# Mutations in a minibinder against a 2'-5' RNA ligase family protein

The target is a 2'-5' RNA ligase family protein: MRAAETAYPVEKHMASVSLVFDDEQNAYLQELSEKMNLDFGEFIPHVTLINVTEQDMPRLKAAAAALPVLDKLVLDGVNFLPDKAGNCVWVELRTQKTAWMVEARQRLLAALDGIHPGLDVDGFRPHITLGCVEAGTLDDVNMSAIPGQLPVITEPRAAACYNGVHGKVVEVVE

Starting minibinder: LEVEIGSDDDDDDDDALYVYVSRPNLSEADQRIIKRLIAEAARLVRDEGLSAAAKRTRIRIPLSQ

Computed backbone of the complex, before any changes:
Amino acid sequence: MRAAETAYPVEKHMASVSLVFDDEQNAYLQELSEKMNLDFGEFIPHVTLINVTEQDMPRLKAAAAALPVLDKLVLDGVNFLPDKAGNCVWVELRTQKTAWMVEARQRLLAALDGIHPGLDVDGFRPHITLGCVEAGTLDDVNMSAIPGQLPVITEPRAAACYNGVHGKVVEVVE
Amino acid sequence: LEVEIGSDDDDDDDDALYVYVSRPNLSEADQRIIKRLIAEAARLVRDEGLSAAAKRTRIRIPLSQ
């Protein structure tokens, strides 16, 4: 079931450097989305570190490869966000904004200067999108599926990614 | 359990309105309250637009089980 969409300005979210996960973690996140009765769609589980306005994939790959040592992700809760039209609700796992994530974002801002849409560290809100639902079907969301302890993702990796129309990752550049 | 409404400017949109749930094992009563808050947030966006709704609803409400 695909939620009704309000398009973001595509030129602001053409591509990204994002954290992506192994098959086990992706399967867990997709299963959680399904257990919550969310529409995950065609998105790949990820944490966006920076969105960019150009698909300069060699530059994005180089920036991702140059990041310092990445560490674990700590998930601390669930956000429910109406879209811009108020027609659907996005559901996200919030990650803690740790020192290593802030440093990664700072380095990407410098490395990708001139091709990001004026982003900064203060507005950095790291999260993992689980999917969406139509606002009229919120009763169908299974909040009991949210586990008592959210997982720790121990080995994220940074990658250059293509974004879809929602600004969410649809393809990882290997 | 926290319910939070605020801004998110990471997507080149300076405004976001969200309900944040920080605790697991929600009772059915809590789930109904949270879903009502989310539905109200969506209604405010439809009626007033996201920027106006977000500016009017900057609160953080911890909920306990």
């Amino acid at each position: 079931m695909r939620a009704a969409e309000t398009a973001y300005p595509v030129e602001k979210h053409m591509a990204s450097v994002s954290l992506v996960f192994d098959d086990e973690q992706n399967a867990y996140l997709q299963e959680l989305s399904e257990k919550m009765n969310l529409d995950f769609g065609e998105f790949i589980p990820h944490v966006t570190l920076i969105n960019v306005t150009e698909q300069d994939m060699p530059r994005l790959k180089a920036a991702a490869a140059a990041l310092p040592v990445l560490d674990k992700l700590v998930l601390d809760g669930v956000n429910f966000l109406p879209d811009k039209a108020g027609n659907c609700v996005w559901v996200e796992l919030r990650t803690q904004k740790t020192a290593w994530m802030v440093e990664a974002r700072q380095r990407l801002l410098a490395a990708l200067d001139g091709i990001h849409p004026g982003l900064d560290v203060d507005g950095f809100r790291p999260h993992i999108t689980l999917g969406c639902v139509e606002a009229g079907t919120l009763d169908d969301v299974n909040m009991s599926a949210i586990p008592g302890q959210l997982p720790v993702i121990t080995e994220p990796r940074a990658a250059a990614c293509y974004n879809g129309v929602h600004g969410k990752v649809v393809e990882v550049v290997e | 359990l926290e319910v939070e409404i605020g801004s998110d400017d990471d997507d080149d949109d300076d405004d976001a309105l969200y309900v944040y749930v920080s605790r697991p094992n929600l009772s059915e009563a809590d789930q109904r309250i949270i879903k009502r808050l989310i539905a109200e947030a969506a209604r405010l966006v439809r009626d007033e637009g996201l920027s106006a709704a977000a500016k009017r609803t900057r609160i953080r409400i911890p909920l306990s089980q």

Every structure and every effect on binding described here is a computed prediction rather than a measurement.

## Ala42Val

Ala42Val, in the binder's first helix, is computed to be favorable and becomes the baseline. Alanine rests against the target's Pro82, whereas valine also reaches Gly86 and Ala135. Its branched, nonpolar side chain probably fills space that alanine leaves empty.

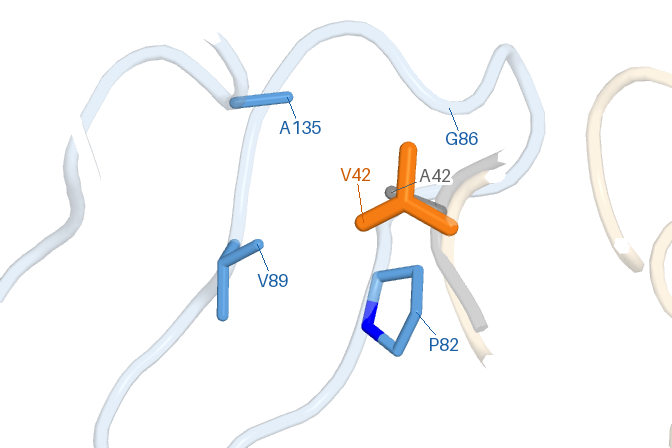
Ala42Val, with the old side chain gray, the new one orange, and target Pro82, Gly86, Val89 and Ala135 blue. These views use one predicted model apiece and draw its polar contacts as dashes; the text counts only contacts that most of the models share.

## Tyr20Arg

Tyr20Arg, in the second strand, makes little difference to the prediction, so the baseline stands. Tyrosine hydrogen-bonds to the target's Asp76 and Arg94. Arginine bonds to target Asn79 instead, which may offset both those losses and the positive charge it brings near Arg94.

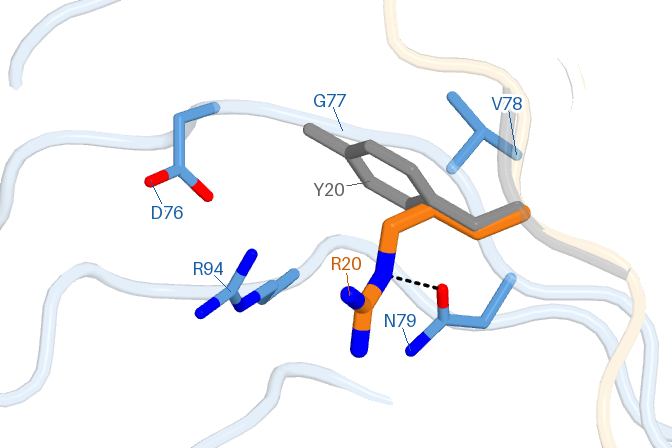
Tyr20Arg beside target Asp76, Asn79 and Arg94.

## Ser22Ala

The loop mutation Ser22Ala is computed to be neutral and is not kept. Serine and alanine both merely graze the target's Asp76 and Gly77, suggesting that the hydroxyl contributes little.

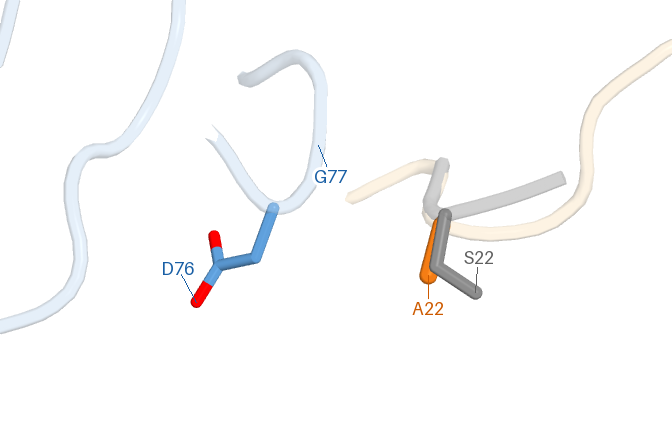
Ser22Ala near target Asp76 and Gly77.

## Asp11Ala

With Asp11Ala, in the binder's acidic loop, the modelled interface holds steady and the baseline stays. A salt bridge to target Arg105 disappears, while binder Asp8 gains one with target Arg125, possibly in compensation.

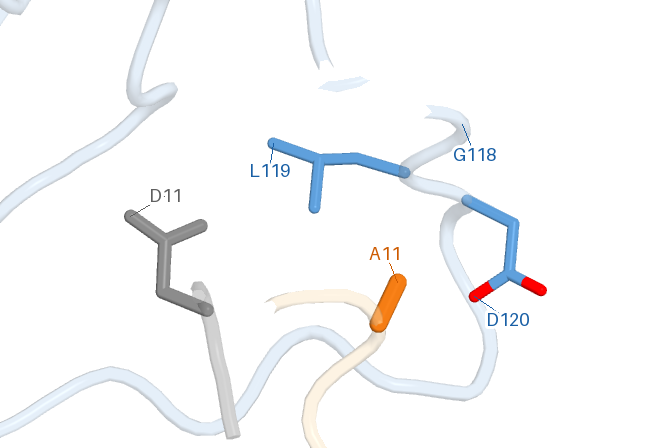
Asp11Ala near target Gly118, Leu119 and Asp120, with the old binder laid onto the new pose.

## Asp12Gln/Val45Tyr

Asp12Gln/Val45Tyr comes out far behind in the prediction and is discarded. In the acidic loop, residue 12 exchanges the target's Lys12 and His13 for Leu119. In the first helix, residue 45 keeps target Pro82 but trades Lys84 for Asp83. The aromatic ring may be too bulky here, although neither mutation is tested alone.

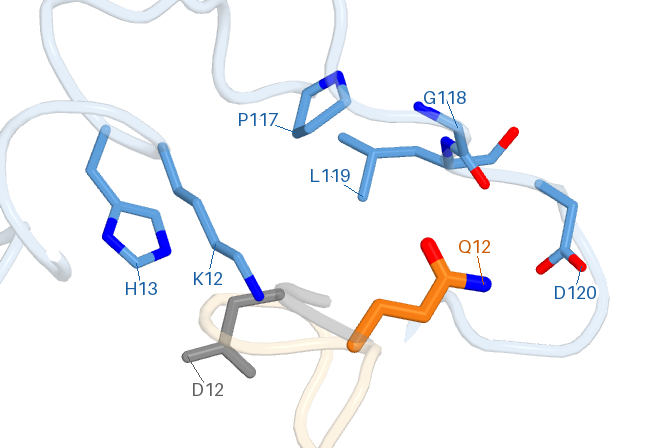
Asp12Gln with target Lys12, His13 and Leu119.

## Leu26Val/Gln31Ile

Leu26Val/Gln31Ile draws level with the baseline in the prediction and is not adopted. The shorter valine in the loop loses contact with target Met143. Isoleucine, in the first helix, still touches that methionine but cannot make glutamine's hydrogen bond to target Ser144. Neither lost contact appears essential in this combination.

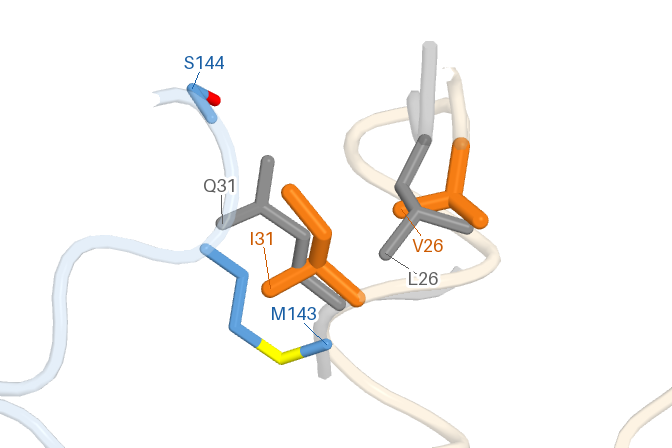
Leu26Val/Gln31Ile beside target Met143 and Ser144.

## Tyr20His

Tyr20His leaves the computed outcome about the same, and tyrosine stays. Histidine gives up hydrogen bonding to target Asp76 but bonds to Asn79 and Arg94, while binder Glu4 gains a salt bridge with that arginine. A smaller polar ring seems an adequate substitute.

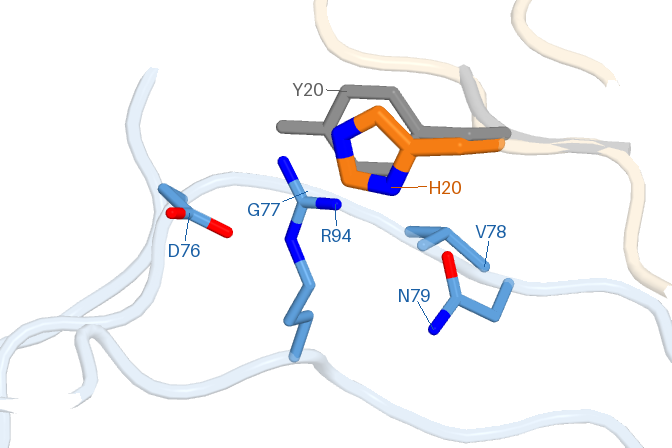
Tyr20His with target Asp76, Asn79 and Arg94.

## Tyr20Phe/Ser51Ala

For Tyr20Phe/Ser51Ala the prediction is essentially unchanged, and the baseline remains. Phenylalanine lacks tyrosine's hydrogen bonds yet still lies along the target's Asp76 to Asn79 and Arg94, which suggests that the hydroxyl is dispensable. Binder residue 51, in the second helix, has no lasting target contact in either form.

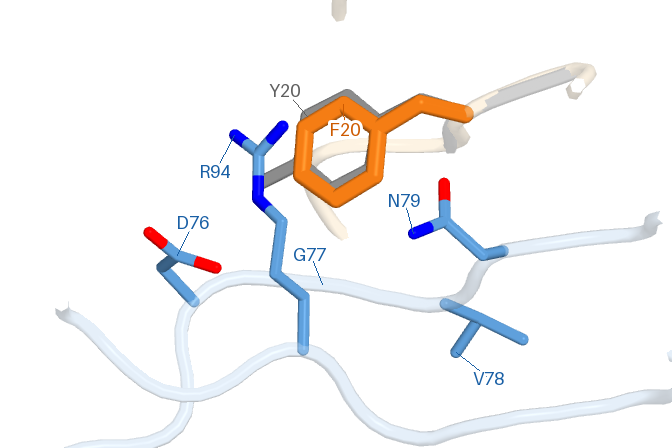
Tyr20Phe along target Asp76 to Asn79 and Arg94.

## Val42Ser

The modelled interface deteriorates with Val42Ser, so valine is retained. Serine touches the target's Pro82 but no longer Gly86 or Ala135, much like the original alanine. This supports the inference that the site rewards valine's extra nonpolar bulk.

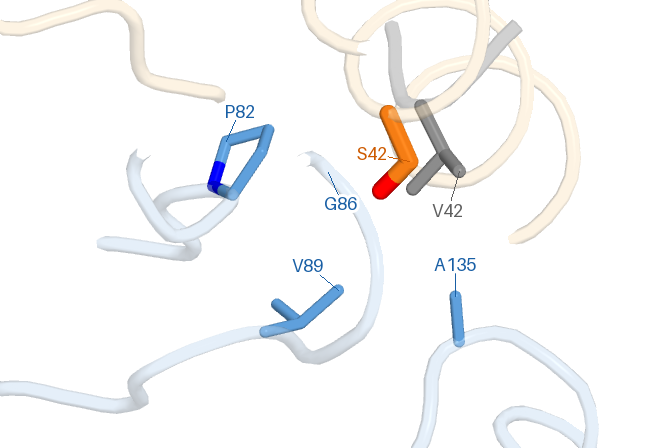
Val42Ser among target Pro82, Gly86, Val89 and Ala135.

## Ser22Val/Arg46Leu

Ser22Val/Arg46Leu is computed to be strongly unfavorable and is dropped. Leucine, in the first helix, stays against target Gly86 but loses arginine's hydrogen bond to its backbone, and binder Val45 parts from target Pro82. The loop valine only brushes target Asp76. The missing hydrogen bond is a plausible cause, but the two mutations cannot be separated.

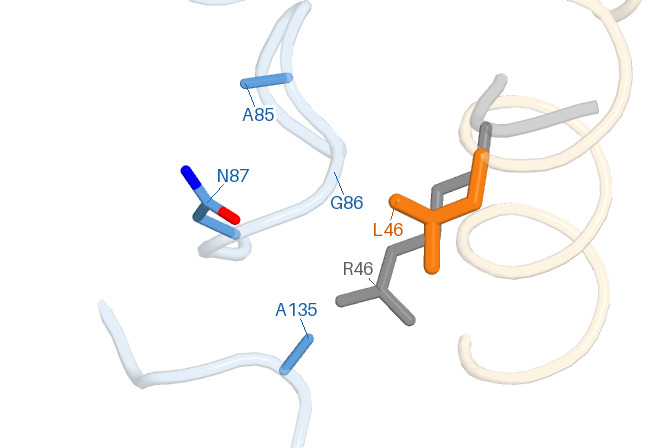
Arg46Leu near target Ala85, Gly86 and Asn87.

## Gln31Leu/Val42Met

The design carrying Gln31Leu/Val42Met falls far behind in the prediction and is set aside. Leucine keeps target Met143 without bonding to Ser144. The new methionine leaves target Gly86 and reaches Cys88 and Val89, while binder Lys35 loses target Leu138. A long side chain at position 42 may disturb the seating of the helix, though leucine could also contribute.

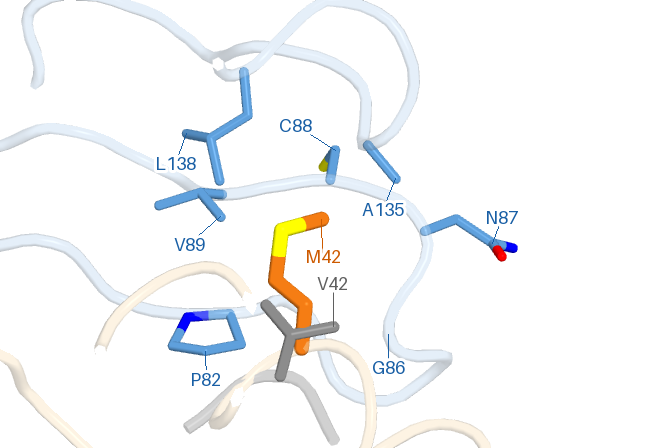
Val42Met among target Pro82, Cys88, Val89 and Ala135.

## Pro24Val/Gln31Ala

Pro24Val/Gln31Ala comes out ahead in the prediction, and both mutations join the baseline. The loop proline lies against target Gly148, whereas valine only skims Ile146 to Gly148. Alanine retains target Met143 but loses the hydrogen bond to Ser144. These thinner contacts do not explain the gain, and neither mutation can be credited alone.

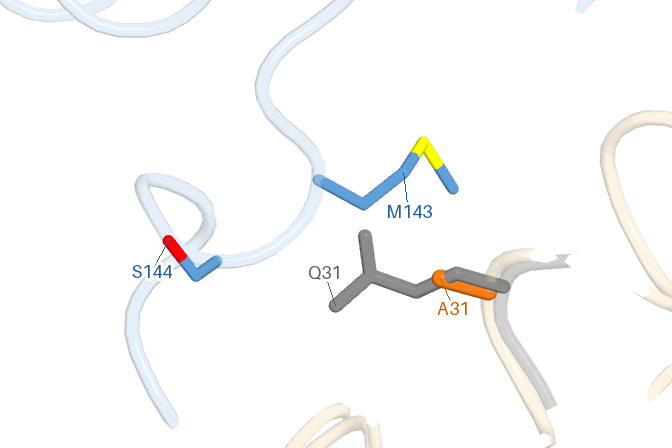
Gln31Ala beside target Met143 and Ser144.

## Lys35Arg

Lys35Arg, in the first helix, is computed to be unfavorable and is not carried forward. Lysine lies across the target's Leu138, Asp139 and Val141, hydrogen-bonding to the backbone of Asp139 and Val141. Arginine bonds to the backbone of Leu138 and Val141, and its packing shifts to target Met143. Since the charge is conserved, shape probably accounts for the difference.

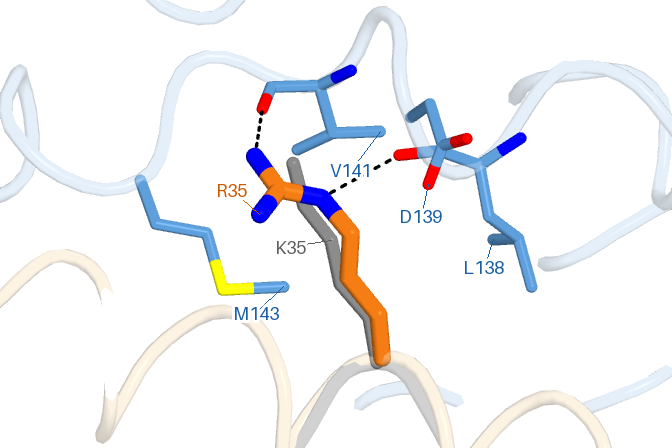
Lys35Arg with target Leu138, Asp139, Val141 and Met143.

## Arg23Pro

With Arg23Pro, in the loop after the second strand, the modelled interface improves, giving a new baseline. Arginine scarcely reaches the target, whereas proline settles against its Asp76 and Leu150. This packing, perhaps helped by a stiffer loop, apparently outweighs the loss of binder Tyr20's hydrogen bond to target Arg94.

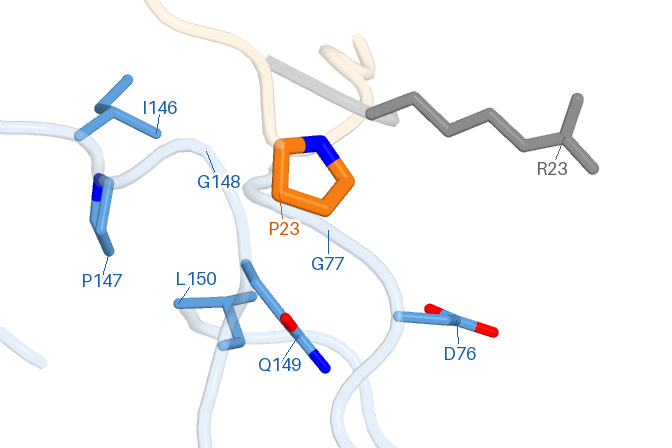
Arg23Pro near target Asp76, Gly148 and Leu150.

## Pro23Arg/Leu50Ile

Pro23Arg/Leu50Ile puts the design far behind in the prediction, leaving the baseline in place. Restoring arginine removes the contacts with target Asp76 and Leu150, and binder Asn25 loses its hydrogen bond to target Gly148. Isoleucine, in the second helix, touches target Lys84 as leucine does. The preceding design implicates the loss of proline, without excluding a cost from isoleucine.

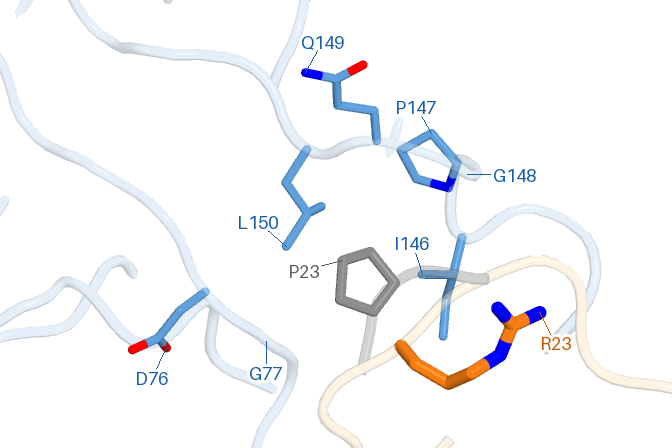
Pro23Arg near target Asp76, Gly148 and Leu150.

## Val19His

The modelled interface deteriorates sharply with Val19His, in the second strand, and valine stays. Valine's backbone hydrogen-bonds to that of target Phe80, pairing the strands. Histidine engages target Asn79 instead, the binder shifts, and its Asp10 loses a salt bridge with target Arg125. Valine's preference for strand geometry may help maintain a pairing that the larger, polar histidine upsets.

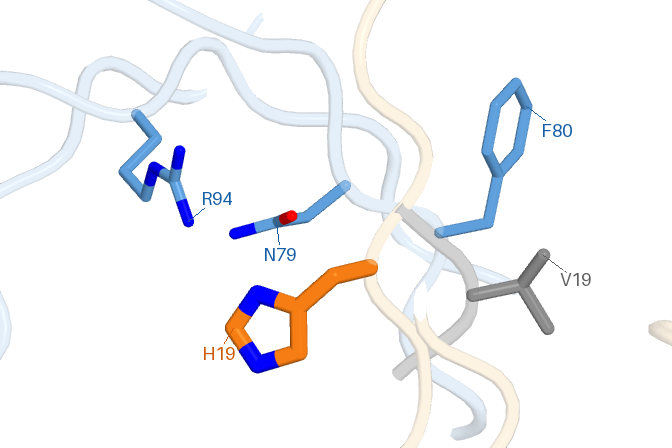
Val19His with target Asn79, Phe80 and Arg94.

## Leu26Glu/Arg60Lys

Together, the loop mutations Leu26Glu/Arg60Lys are computed to be highly unfavorable and are not kept. Glutamate loses target Met143, while lysine sheds arginine's like-charge approach to target Arg94. The earlier design with Val26 loses the same methionine contact without penalty, so placing a charge by this nonpolar patch is a likelier cause, although the pair leaves this uncertain.

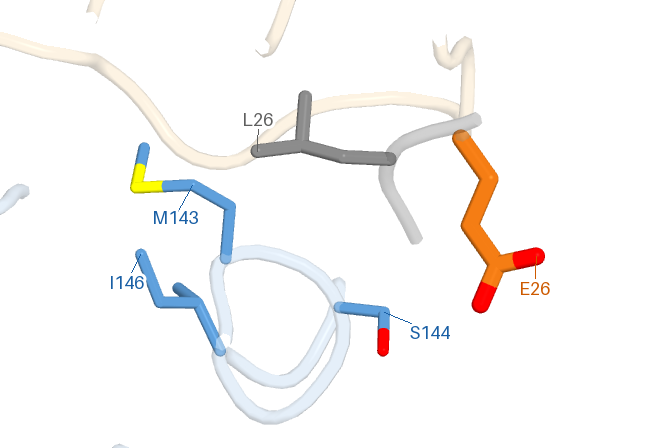
Leu26Glu near target Met143, Ser144 and Ile146.

## Ala39Arg

Ala39Arg, in the first helix, comes out even in the prediction and is not adopted. Alanine hardly meets target Leu138, while arginine forms a salt bridge with Asp139. Surface salt bridges often add little because water competes for both charges, which may apply here.

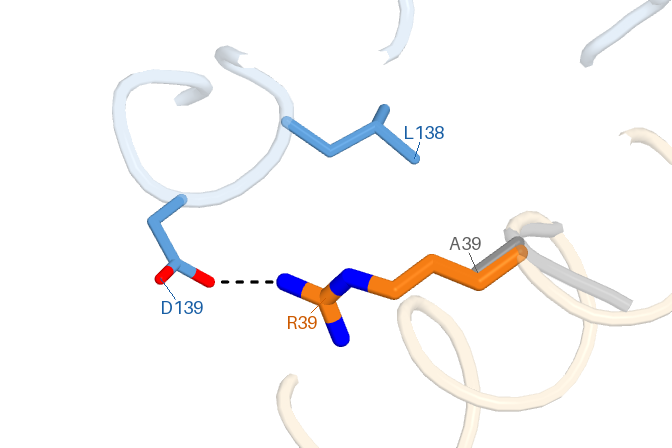
Ala39Arg beside target Leu138 and Asp139.

## Tyr18Arg

Tyr18Arg, in the second strand, is computed to be strongly unfavorable, so tyrosine remains. Both side chains contact the target's Asn79 and Leu81, but arginine brings a positive charge near Arg94, and binder Ala41 loses target Pro82. Repulsion and loss of the aromatic face may both matter, as a similar charge is tolerated at binder position 20.

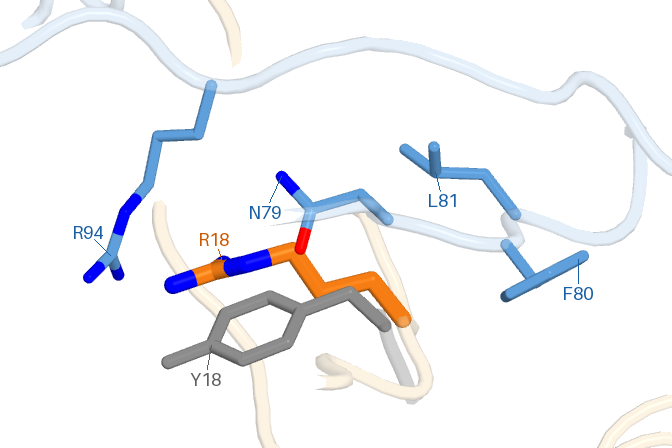
Tyr18Arg with target Asn79, Leu81 and Arg94.

## Arg23Pro/Pro24Val/Gln31Ala/Ala42Val

The best design overall carries Arg23Pro/Pro24Val/Gln31Ala/Ala42Val. It comes out far ahead of the start in the prediction, and its interface is modelled with confidence.

Final sequence: LEVEIGSDDDDDDDDALYVYVSPVNLSEADARIIKRLIAEAVRLVRDEGLSAAAKRTRIRIPLSQ

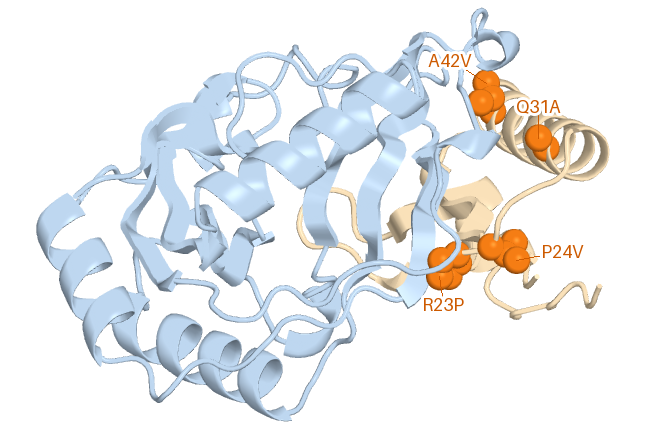
The whole final complex, with the target pale blue, the binder pale orange and the side chains that differ from the start as orange spheres.

## What the target wants from a binder

The predictions favor a binder strand whose Val19 and Val21 pair with the backbone of target Phe80 and Val78. Beside them, they prefer tyrosine at position 18, against target Leu81, and proline at 23, against target Asp76 and Leu150. Binder position 20 is permissive, accepting several rings or arginine.

Along the binder's first helix, the favored model places nonpolar Ile38, which is never varied, against target Phe80, Val89 and Leu138. Position 42 does best with a medium-sized nonpolar side chain, valine, beside target Pro82, Gly86 and Ala135. Binder Lys35 and Arg46 donate hydrogen bonds to the target's backbone, while nonpolar Leu26, Ala31 and Ile34 gather around target Met143.

In the binder, the predictions disfavor arginine at 18, 23 or 35, histidine at 19, and alanine or serine at 42. Paired mutations caution, less certainly, against glutamate at 26, methionine at 42, tyrosine at 45 and leucine at 46. Overall, they favor preserved strand pairing and closely fitting side chains, while an added salt bridge at position 39 brings no clear computed gain.